User: The target is a Sel1 repeat family protein: MKKLLFLLTFFFSAQAIAFDPIEDGFARAAKALQKNNLKQAAEIWFPLAERGHAGSQIHFYYVITQDLEFAKSNPKVIPLLKKSAKYNEWEQVLLWKIYTEQQEFEKADYWLKKLAKTKEEAEQLFQKEKADAKTVLDDFMKLYR

The starting antibody Fv, with heavy (HC) and light (LC) chains each numbered sequentially, is: VH: QVQLQESGPGLVKPSETLSLTCTVSGFSISFDNLHWVRQAPGKGLEWLGVIYKDKVTLYNTPFTSRLTISVDTSKNQFSLKLSSVTAADTAVYYCARDRLLSKMHWGQGTLVTVSS VL: EIVLTQSPDFQSVTPKEKVTITCRASQSDQARLHWYQQKPDQSPKLLIKLTFYLSSGIPSRFSGSGSGTDFTLTINSLEAEDAATYYCQQLRVLKFTFGQGTKLEIK

The predicted pose of the binder on its target:
């Protein structure tokens, strides 16, 4: 009773309820993830991330960390990552993985050298981030039932 | 299990150089961005600067003329030097590192008192 | 240069109340924003990472939200041990920035 009333009170306190394309995108991405459709979630978040919405960028990175297929096939992803990759390790890991899977090995090596002494060490870092991202996305889905 | 520990003199005379070392255990710092942050008594956190993994430094604007951050990867250590100190530089000094998803690991802090 | 402005600077609070702290960024670019809790004579403790996600071991009464330039930390049912100073921190490409802090005291 208190939880339901609290949730309803919180919802009604946001009284300027206009269509919010960010919240709509997050709700649609949550449903895509619940259906195990990582590509659709990436397709929803990517244009929001490109426009500079930071929450969408973070969730887009989580999704492509799980499955690189969208990032490999969309040429706009690499420019987005490069905007902040100079010192941000997450973008560096993603650039390394994307270029590796595209078989652009010289470009992949450029980013690998910023991450780790060896490919094996960099792979361990990526797998740890992939596991962490799965936990975050699982928690995210629970917010949108 | 990454641990950071600050070390150096707890008392520094005005006009002298404050010098601190941060020793990191667990992983190599060669691929870390390495930060110094301080907190004057009763005040908020103040970021001093960073040495990035490519060894480029960036200092907070008030400190650009007095601050030097350096790294010795063979010892897994990085250092702070703050020249021409005054009583206003009395603070707890923290070292910190970030890596992967901007995860910050903090040292325990060391109080440095500047007294005449 | 990003400036983070927290509100309020100080709040006197009663246990079991809901508490909301805000952080406003001067630029809408990167939401790599963390929330820290700092108790007296302790180093800062990571509470919320990347705007939304509880750090390991943090109680579920804490939550984070925000987008664009406006970010919030919420404590849904305040406990006495939550009396502390809270800082937002932005991790932009070139620089860390901290908000000025929000001190919570128990009434």
């Amino acid at each position: 009773m208190k939880k339901l009333l609290f949730l309803l009170t919180f919802f009604f306190s946001a009284q300027a309820i206009a269509f919010d394309p960010i919240e709509d995108g997050f709700a649609r991405a949550a449903k895509a993830l619940q259906k195990n459709n990582l590509k659709q979630a990436a397709e929803i978040w990517f244009p929001l991330a490109e426009r500079g919405h930071a929450g969408s960028q973070i969730h887009f990175y989580y999704v492509i960390t799980q499955d690189l297929e969208f990032a490999k096939s969309n040429p706009k992803v690499i420019p987005l990552l490069k905007k902040s990759a100079k010192y941000n390790e997450w973008e560096q890991v993603l650039l390394w993985k994307i270029y590796t899977e595209q078989q652009e090995f010289e470009k992949a090596d450029y980013w690998l050298k910023k991450l780790a002494k060896t490919k094996e060490e960099a792979e361990q870092l990526f797998q740890k981030e992939k596991a962490d991202a799965k936990t975050v996305l699982d928690d995210f889905m629970k917010l949108y039932r | 299990q990454v641990q950071l520990q600050e070390s150096g003199p707890g008392l520094v005379k005005p006009s002298e150089t404050l010098s601190l070392t941060c020793t990191v255990s667990g992983f190599s710092i060669s691929f870390d961005n390495l930060h110094w942050v301080r907190q004057a008594p009763g005040k908020g956190l103040e970021w001093l600067g960073v040495i990035y993994k490519d060894k480029v430094t960036l200092y907070n604007t008030p400190f650009t003329s007095r601050l030097t951050i350096s790294v010795d990867t063979s010892k897994n250590q990085f250092s702070l030097k703050l020249s021409s100190v005054t009583a206003a530089d009395t603070a707890v000094y923290y070292c910190a590192r970030d890596r992967l998803l901007s995860k910050m690991h903090w040292g325990q802090g060391t109080l440095v008192t500047v007294s005449s | 240069e990003i400036v983070l402005t927290q509100s309020p600077d100080f709040q006197s609070v009663t246990p079991k109340e809901k508490v909301t702290i805000t952080c406003r960024a001067s630029q809408s670019d990167q939401a790599r924003l963390h929330w820290y809790q700092q108790k007296p004579d302790q180093s800062p403790k990571l509470l919320i990472k990347l705007t939304f996600y509880l750090s390991s071991g943090i109680p579920s009464r804490f939550s984070g939200s925000g987008s664009g330039t406006d970010f919030t930390l919420t404590i849904n049912s305040l406990e006495a041990e939550d009396a502390a100073t809270y800082y937002c921190q932005q991790l932009r490409v070139l620089k860390f920035t901290f908000g000025q802090g929000t001190k919570l005291e128990i009434k």

Advisor: All structures and binding outcomes here are computed predictions, not measurements.

User: Characterise the effect of HC Y52E with LC L50I on binding.

Advisor: Predicted binding suffers. In the starting design, our incumbent, HC Tyr52 in CDR-H2 rests against target Tyr87, and LC Leu50 in CDR-L2 against target Ile58. The variant has no reliable pose. Trading an aromatic ring for a charge may cost packing, but the reshaped LC side chain could also matter.

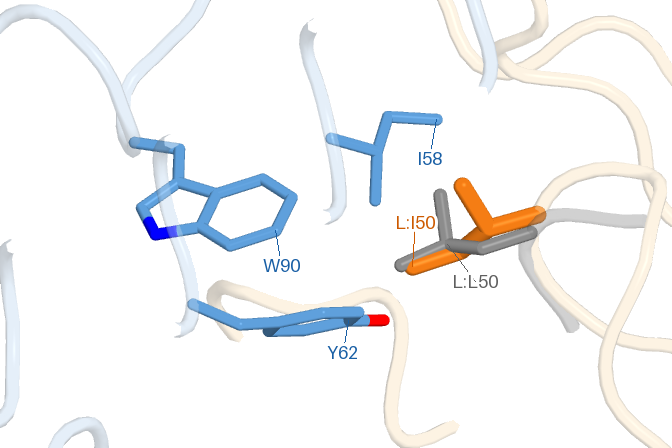
LC L50I near target Ile58, Tyr62 and Trp90, with the old side chain gray, the new one orange and target residues blue. Here and below, any dashes link polar atoms that lie close in one sampled model; some don't hold up in repeat predictions, and the text doesn't count them.

User: Does HC Y52L with HC L100V improve or worsen binding?

Advisor: It greatly worsens predicted binding, leaving the placement uncertain. HC Leu100 in CDR-H3 lies against target Glu89, Leu125 and Glu129, and its backbone hydrogen-bonds to that Glu89. Valine may be too short for this site, while the other mutation removes the ring beside target Tyr87.

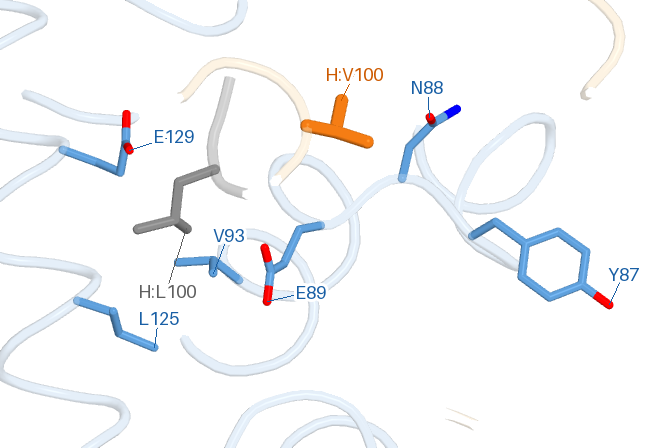
HC L100V overlaid on the earlier pose, near target Glu89, Leu125 and Glu129.

User: Evaluate HC Y52F with LC R32V against the incumbent.

Advisor: It is expected to underperform badly, and no dependable complex emerges. Phenylalanine keeps the ring but drops the hydroxyl, while valine cannot replace the salt bridge from LC Arg32 in CDR-L1 to target Glu91. Either loss could be responsible.

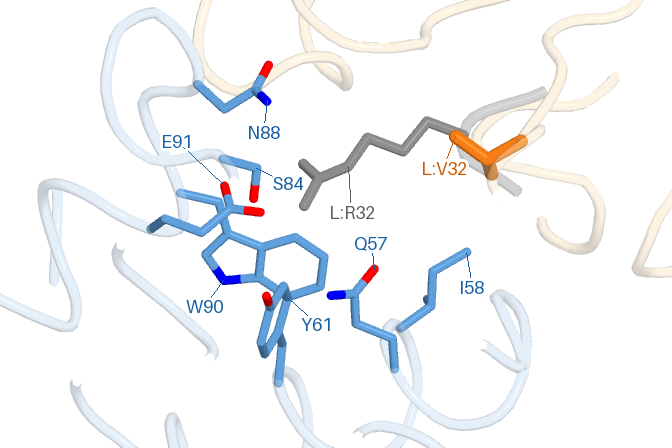
LC R32V overlaid on the earlier pose, near target Gln57, Trp90 and Glu91.

User: What is the effect of HC K53Y with LC Y53T?

Advisor: Modelled binding suffers severely. HC Lys53 forms a salt bridge with target Glu89 and a hydrogen bond with target Gln92. LC Tyr53 hydrogen-bonds to target His59 and contacts target Tyr62 and Val136. The variant cannot be placed reliably, plausibly because it gives up both a complementary charge and a broad ring.

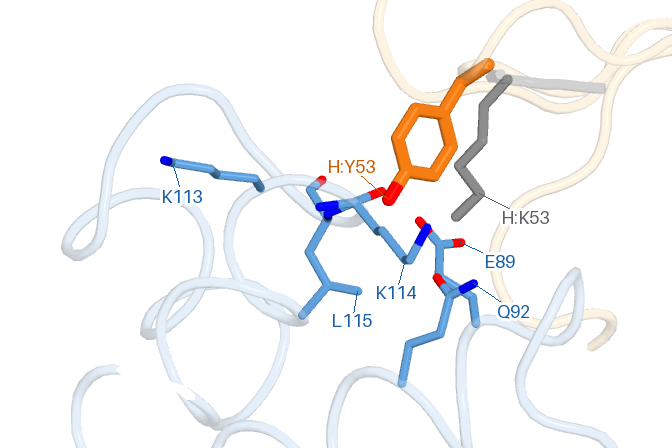
HC K53Y overlaid on the earlier pose, near target Glu89, Gln92 and Lys114.

User: Can you tell me whether HC Y52I with HC K53V helps or hurts?

Advisor: It hurts predicted binding greatly. These short, branched side chains offer neither a ring for target Tyr87 nor a charge for target Glu89. With no trustworthy pose, that explanation remains an inference.

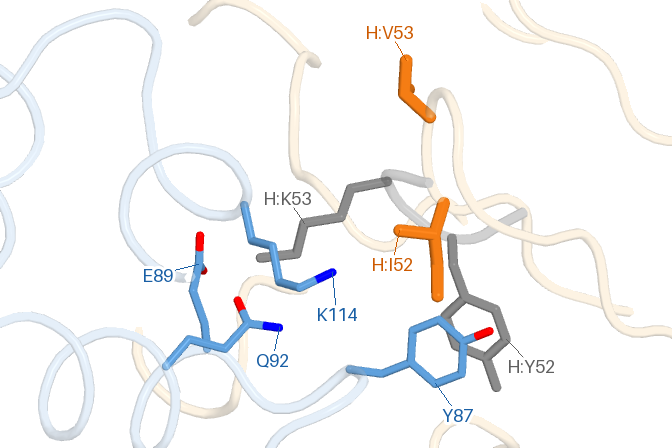
HC Y52I and K53V overlaid on the earlier pose, near target Tyr87, Glu89 and Gln92.

User: How does HC V56N with HC L100F compare with the incumbent?

Advisor: It is predicted to outperform it by far, and becomes the incumbent. HC Val56 only grazes target Tyr87, whereas asparagine hydrogen-bonds to it. HC Phe100 keeps leucine's contacts and adds packing and a backbone hydrogen bond with target Trp90. A polar amide and a larger ring both seem suitable, though their contributions cannot be separated.

Elsewhere, HC Asp54 gains a hydrogen bond to target Tyr87, and HC Lys103 a salt bridge to target Glu129. Losses include the bridge from LC Arg32 to target Glu91.

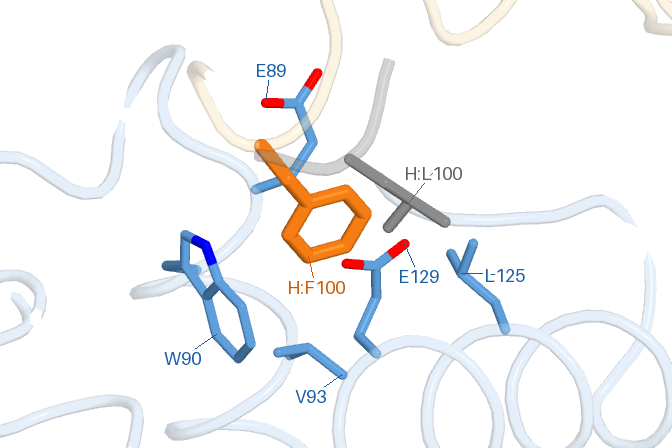
HC L100F near target Glu89, Trp90, Leu125 and Glu129.

User: Characterise HC N33Y with HC S102F.

Advisor: Predicted binding drops sharply. HC Asn33 in CDR-H1 only brushes target Tyr87 and Glu89, as HC Ser102 in CDR-H3 does target Tyr62. Added bulk might disturb the loops, but there is no credible pose to show it.

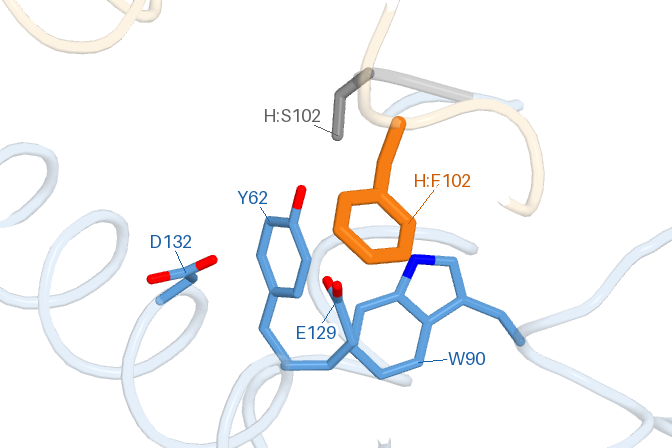
HC S102F overlaid on the earlier pose, near target Tyr62, Trp90 and Asp132.

User: Does HC N33Y with HC D98L improve or worsen binding?

Advisor: It worsens modelled binding. HC Tyr33 hydrogen-bonds to the backbone of target Tyr87, while HC Leu98 in CDR-H3 loses aspartate's faint contact with target Glu89. The binder shifts: LC Arg32 regains its salt bridge, but HC Lys53 loses its bridge to target Glu89, and HC Asp54 leaves target Tyr87. The losses may outweigh the gains.

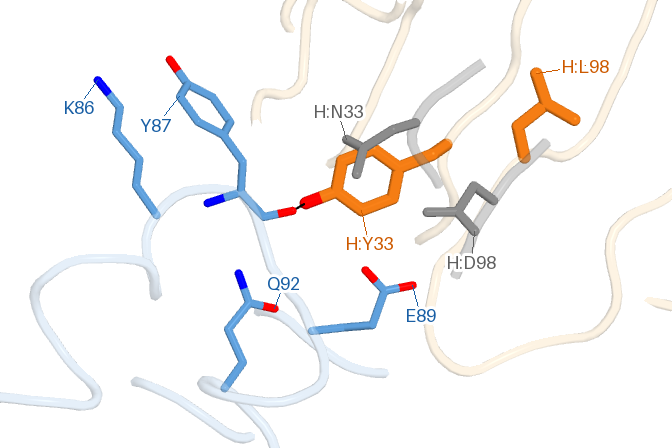
HC N33Y and D98L near target Tyr87 and Glu89.

User: Evaluate HC N33V with LC Y53P.

Advisor: This design is expected to fall far below the incumbent. The pose moves, and neither new residue holds a target contact. HC Asn33 has little contact to lose, but LC Tyr53 meets target His59, Val136, Asp139 and Phe140. Proline removes that aromatic surface and its hydrogen bond, and may also distort the loop.

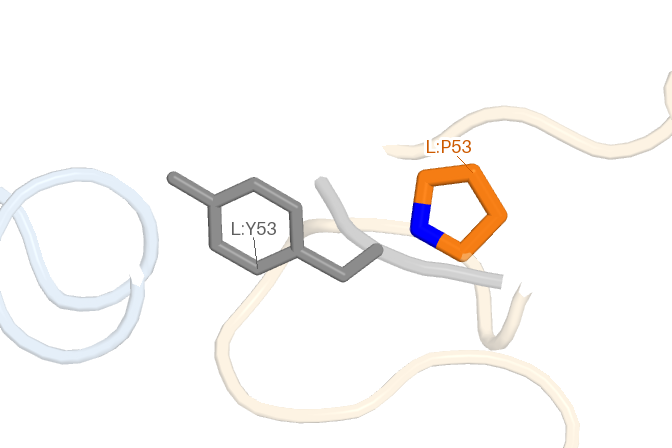
LC Y53P, with the old binder overlaid on the new pose and no target residue close enough to draw.

User: What is the effect of HC L58D with LC V93Y?

Advisor: Predicted binding improves, making this the incumbent. Neither position, in CDR-H2 and CDR-L3 respectively, touches the target steadily before or after. HC Asn33 gains a hydrogen bond to the backbone of target Tyr87, so the benefit may be indirect; the mutated residues' own contacts do not explain it.

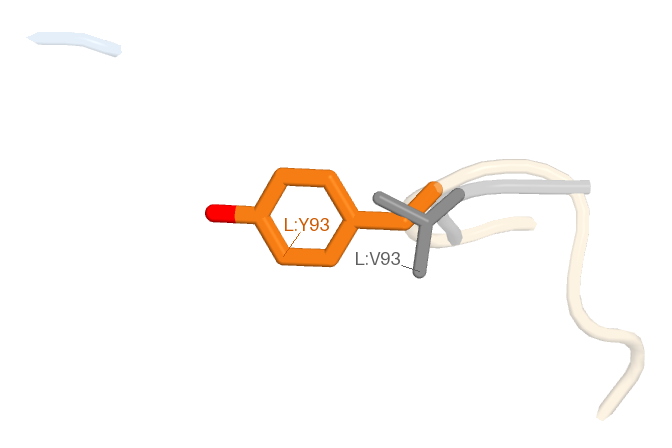
LC V93Y, with no target residue close enough to draw.

User: Does HC D98L with HC S102F help or hurt?

Advisor: It helps in the prediction, and both mutations carry forward. HC Leu98, like aspartate, just grazes target Glu89, and HC Phe102 now brushes target Tyr62. HC Leu101 gains packing with target Ile58, while HC Phe100 loses its backbone bond to target Trp90. Removing a negative charge near an acidic patch may help. Both mutations also appear in poorer designs alongside HC N33Y, which casts suspicion on that tyrosine.

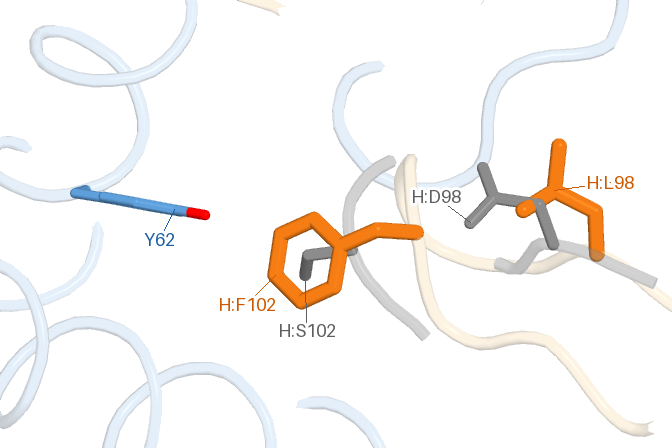
HC D98L and S102F with target Tyr62.

User: Compare HC N33L plus HC K53V with the incumbent.

Advisor: It is predicted to do far worse, with no settled pose. Leucine lacks the amide suited to bonding with target Tyr87's backbone, and valine cannot reproduce lysine's polar links to target Glu89 and Gln92. Every design replacing HC Lys53 fares much worse, though always with a second mutation.

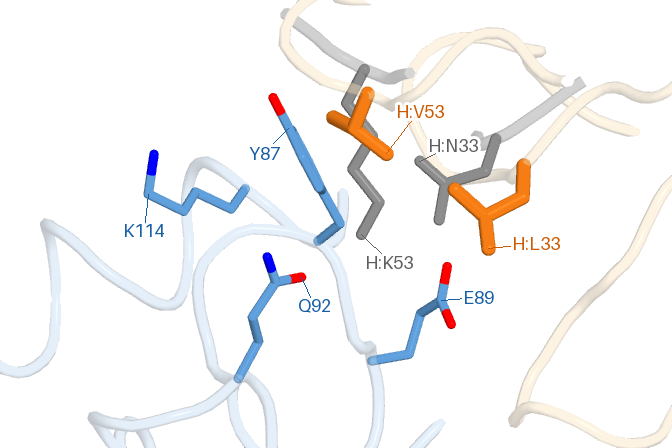
HC N33L and K53V overlaid on the earlier pose, near target Tyr87, Glu89 and Gln92.

User: Characterise HC L98H with LC D29L.

Advisor: Computed binding suffers heavily. HC His98 loses leucine's slight touch on target Glu89, and LC position 29 in CDR-L1 has no stable contact either way. The damage may be indirect: HC Asn33 loses its hydrogen bond, LC Leu50 its packing with target Tyr62, and LC Phe52 its packing with target Leu143.

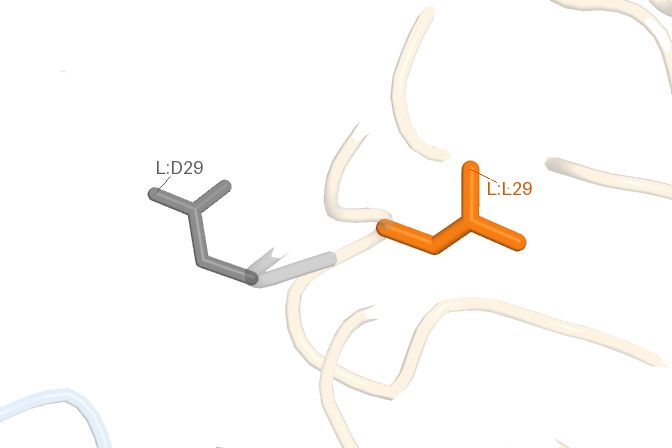
LC D29L, with the old binder overlaid on the new pose and no target residue close enough to draw.

User: Does HC L98T with HC F100L improve or worsen binding?

Advisor: It worsens predicted binding greatly. HC Thr98 makes no lasting contact. HC Leu100 still meets target Glu89, Trp90 and Glu129 but loses the backbone hydrogen bond. The pose shifts, and HC Leu101 and LC Phe52 lose packing too. Leucine makes that backbone bond in the starting design, so the missing ring alone may not explain this.

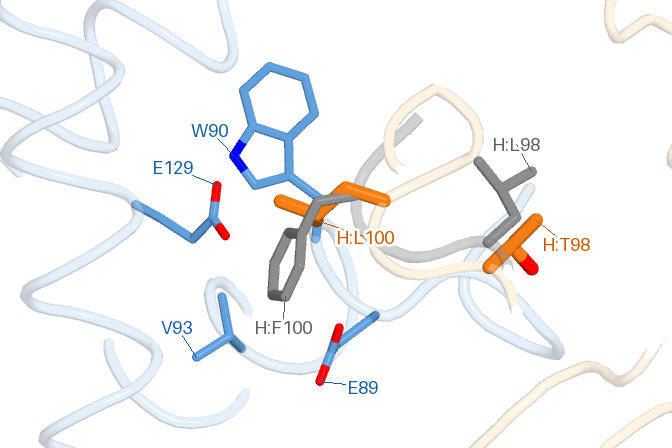
HC L98T and F100L with target Glu89, Trp90 and Glu129.

User: Which design ranks highest overall?

Advisor: The one carrying HC V56N, L58D, D98L, L100F and S102F with LC V93Y, predicted to bind far better than the start: VH: QVQLQESGPGLVKPSETLSLTCTVSGFSISFDNLHWVRQAPGKGLEWLGVIYKDKNTDYNTPFTSRLTISVDTSKNQFSLKLSSVTAADTAVYYCARLRFLFKMHWGQGTLVTVSS VL: EIVLTQSPDFQSVTPKEKVTITCRASQSDQARLHWYQQKPDQSPKLLIKLTFYLSSGIPSRFSGSGSGTDFTLTINSLEAEDAATYYCQQLRYLKFTFGQGTKLEIK

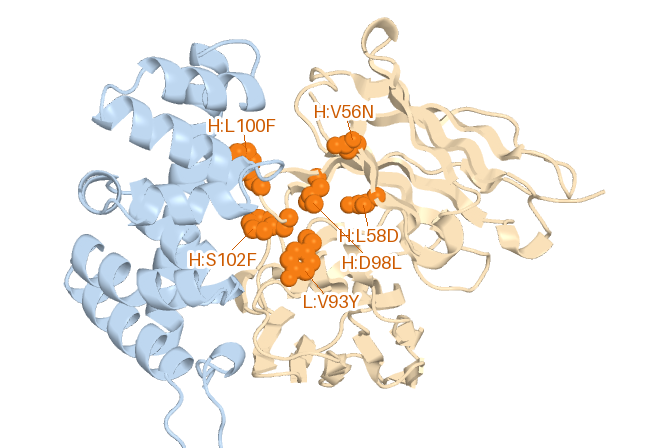
The final complex, with the target pale blue, the binder pale orange and side chains that differ from the start as orange spheres.

User: What does this target want from a binder?

Advisor: The predictions favor surrounding target Tyr87 with an aromatic HC Tyr52, a hydrophobic LC Leu94 and hydrogen-bonding HC Asn33, Asp54 and Asn56. Positive side chains suit the acidic sites: HC Lys53 and Arg99 for target Glu89, and HC Lys103 for target Glu129 and Asp132. Rings supply much of the packing, with HC Phe100 against target Trp90, HC Phe31 along target Lys114 to Lys117, and LC Tyr53 at target His59. Leucine at HC 98 is favored together with phenylalanine at HC 102, despite little direct contact.

The predictions argue against replacing HC Tyr52, HC Lys53 or LC Tyr53, and against bulky or hydrophobic residues at HC 33. Because the mutations all come in pairs, each single-position preference is an inference.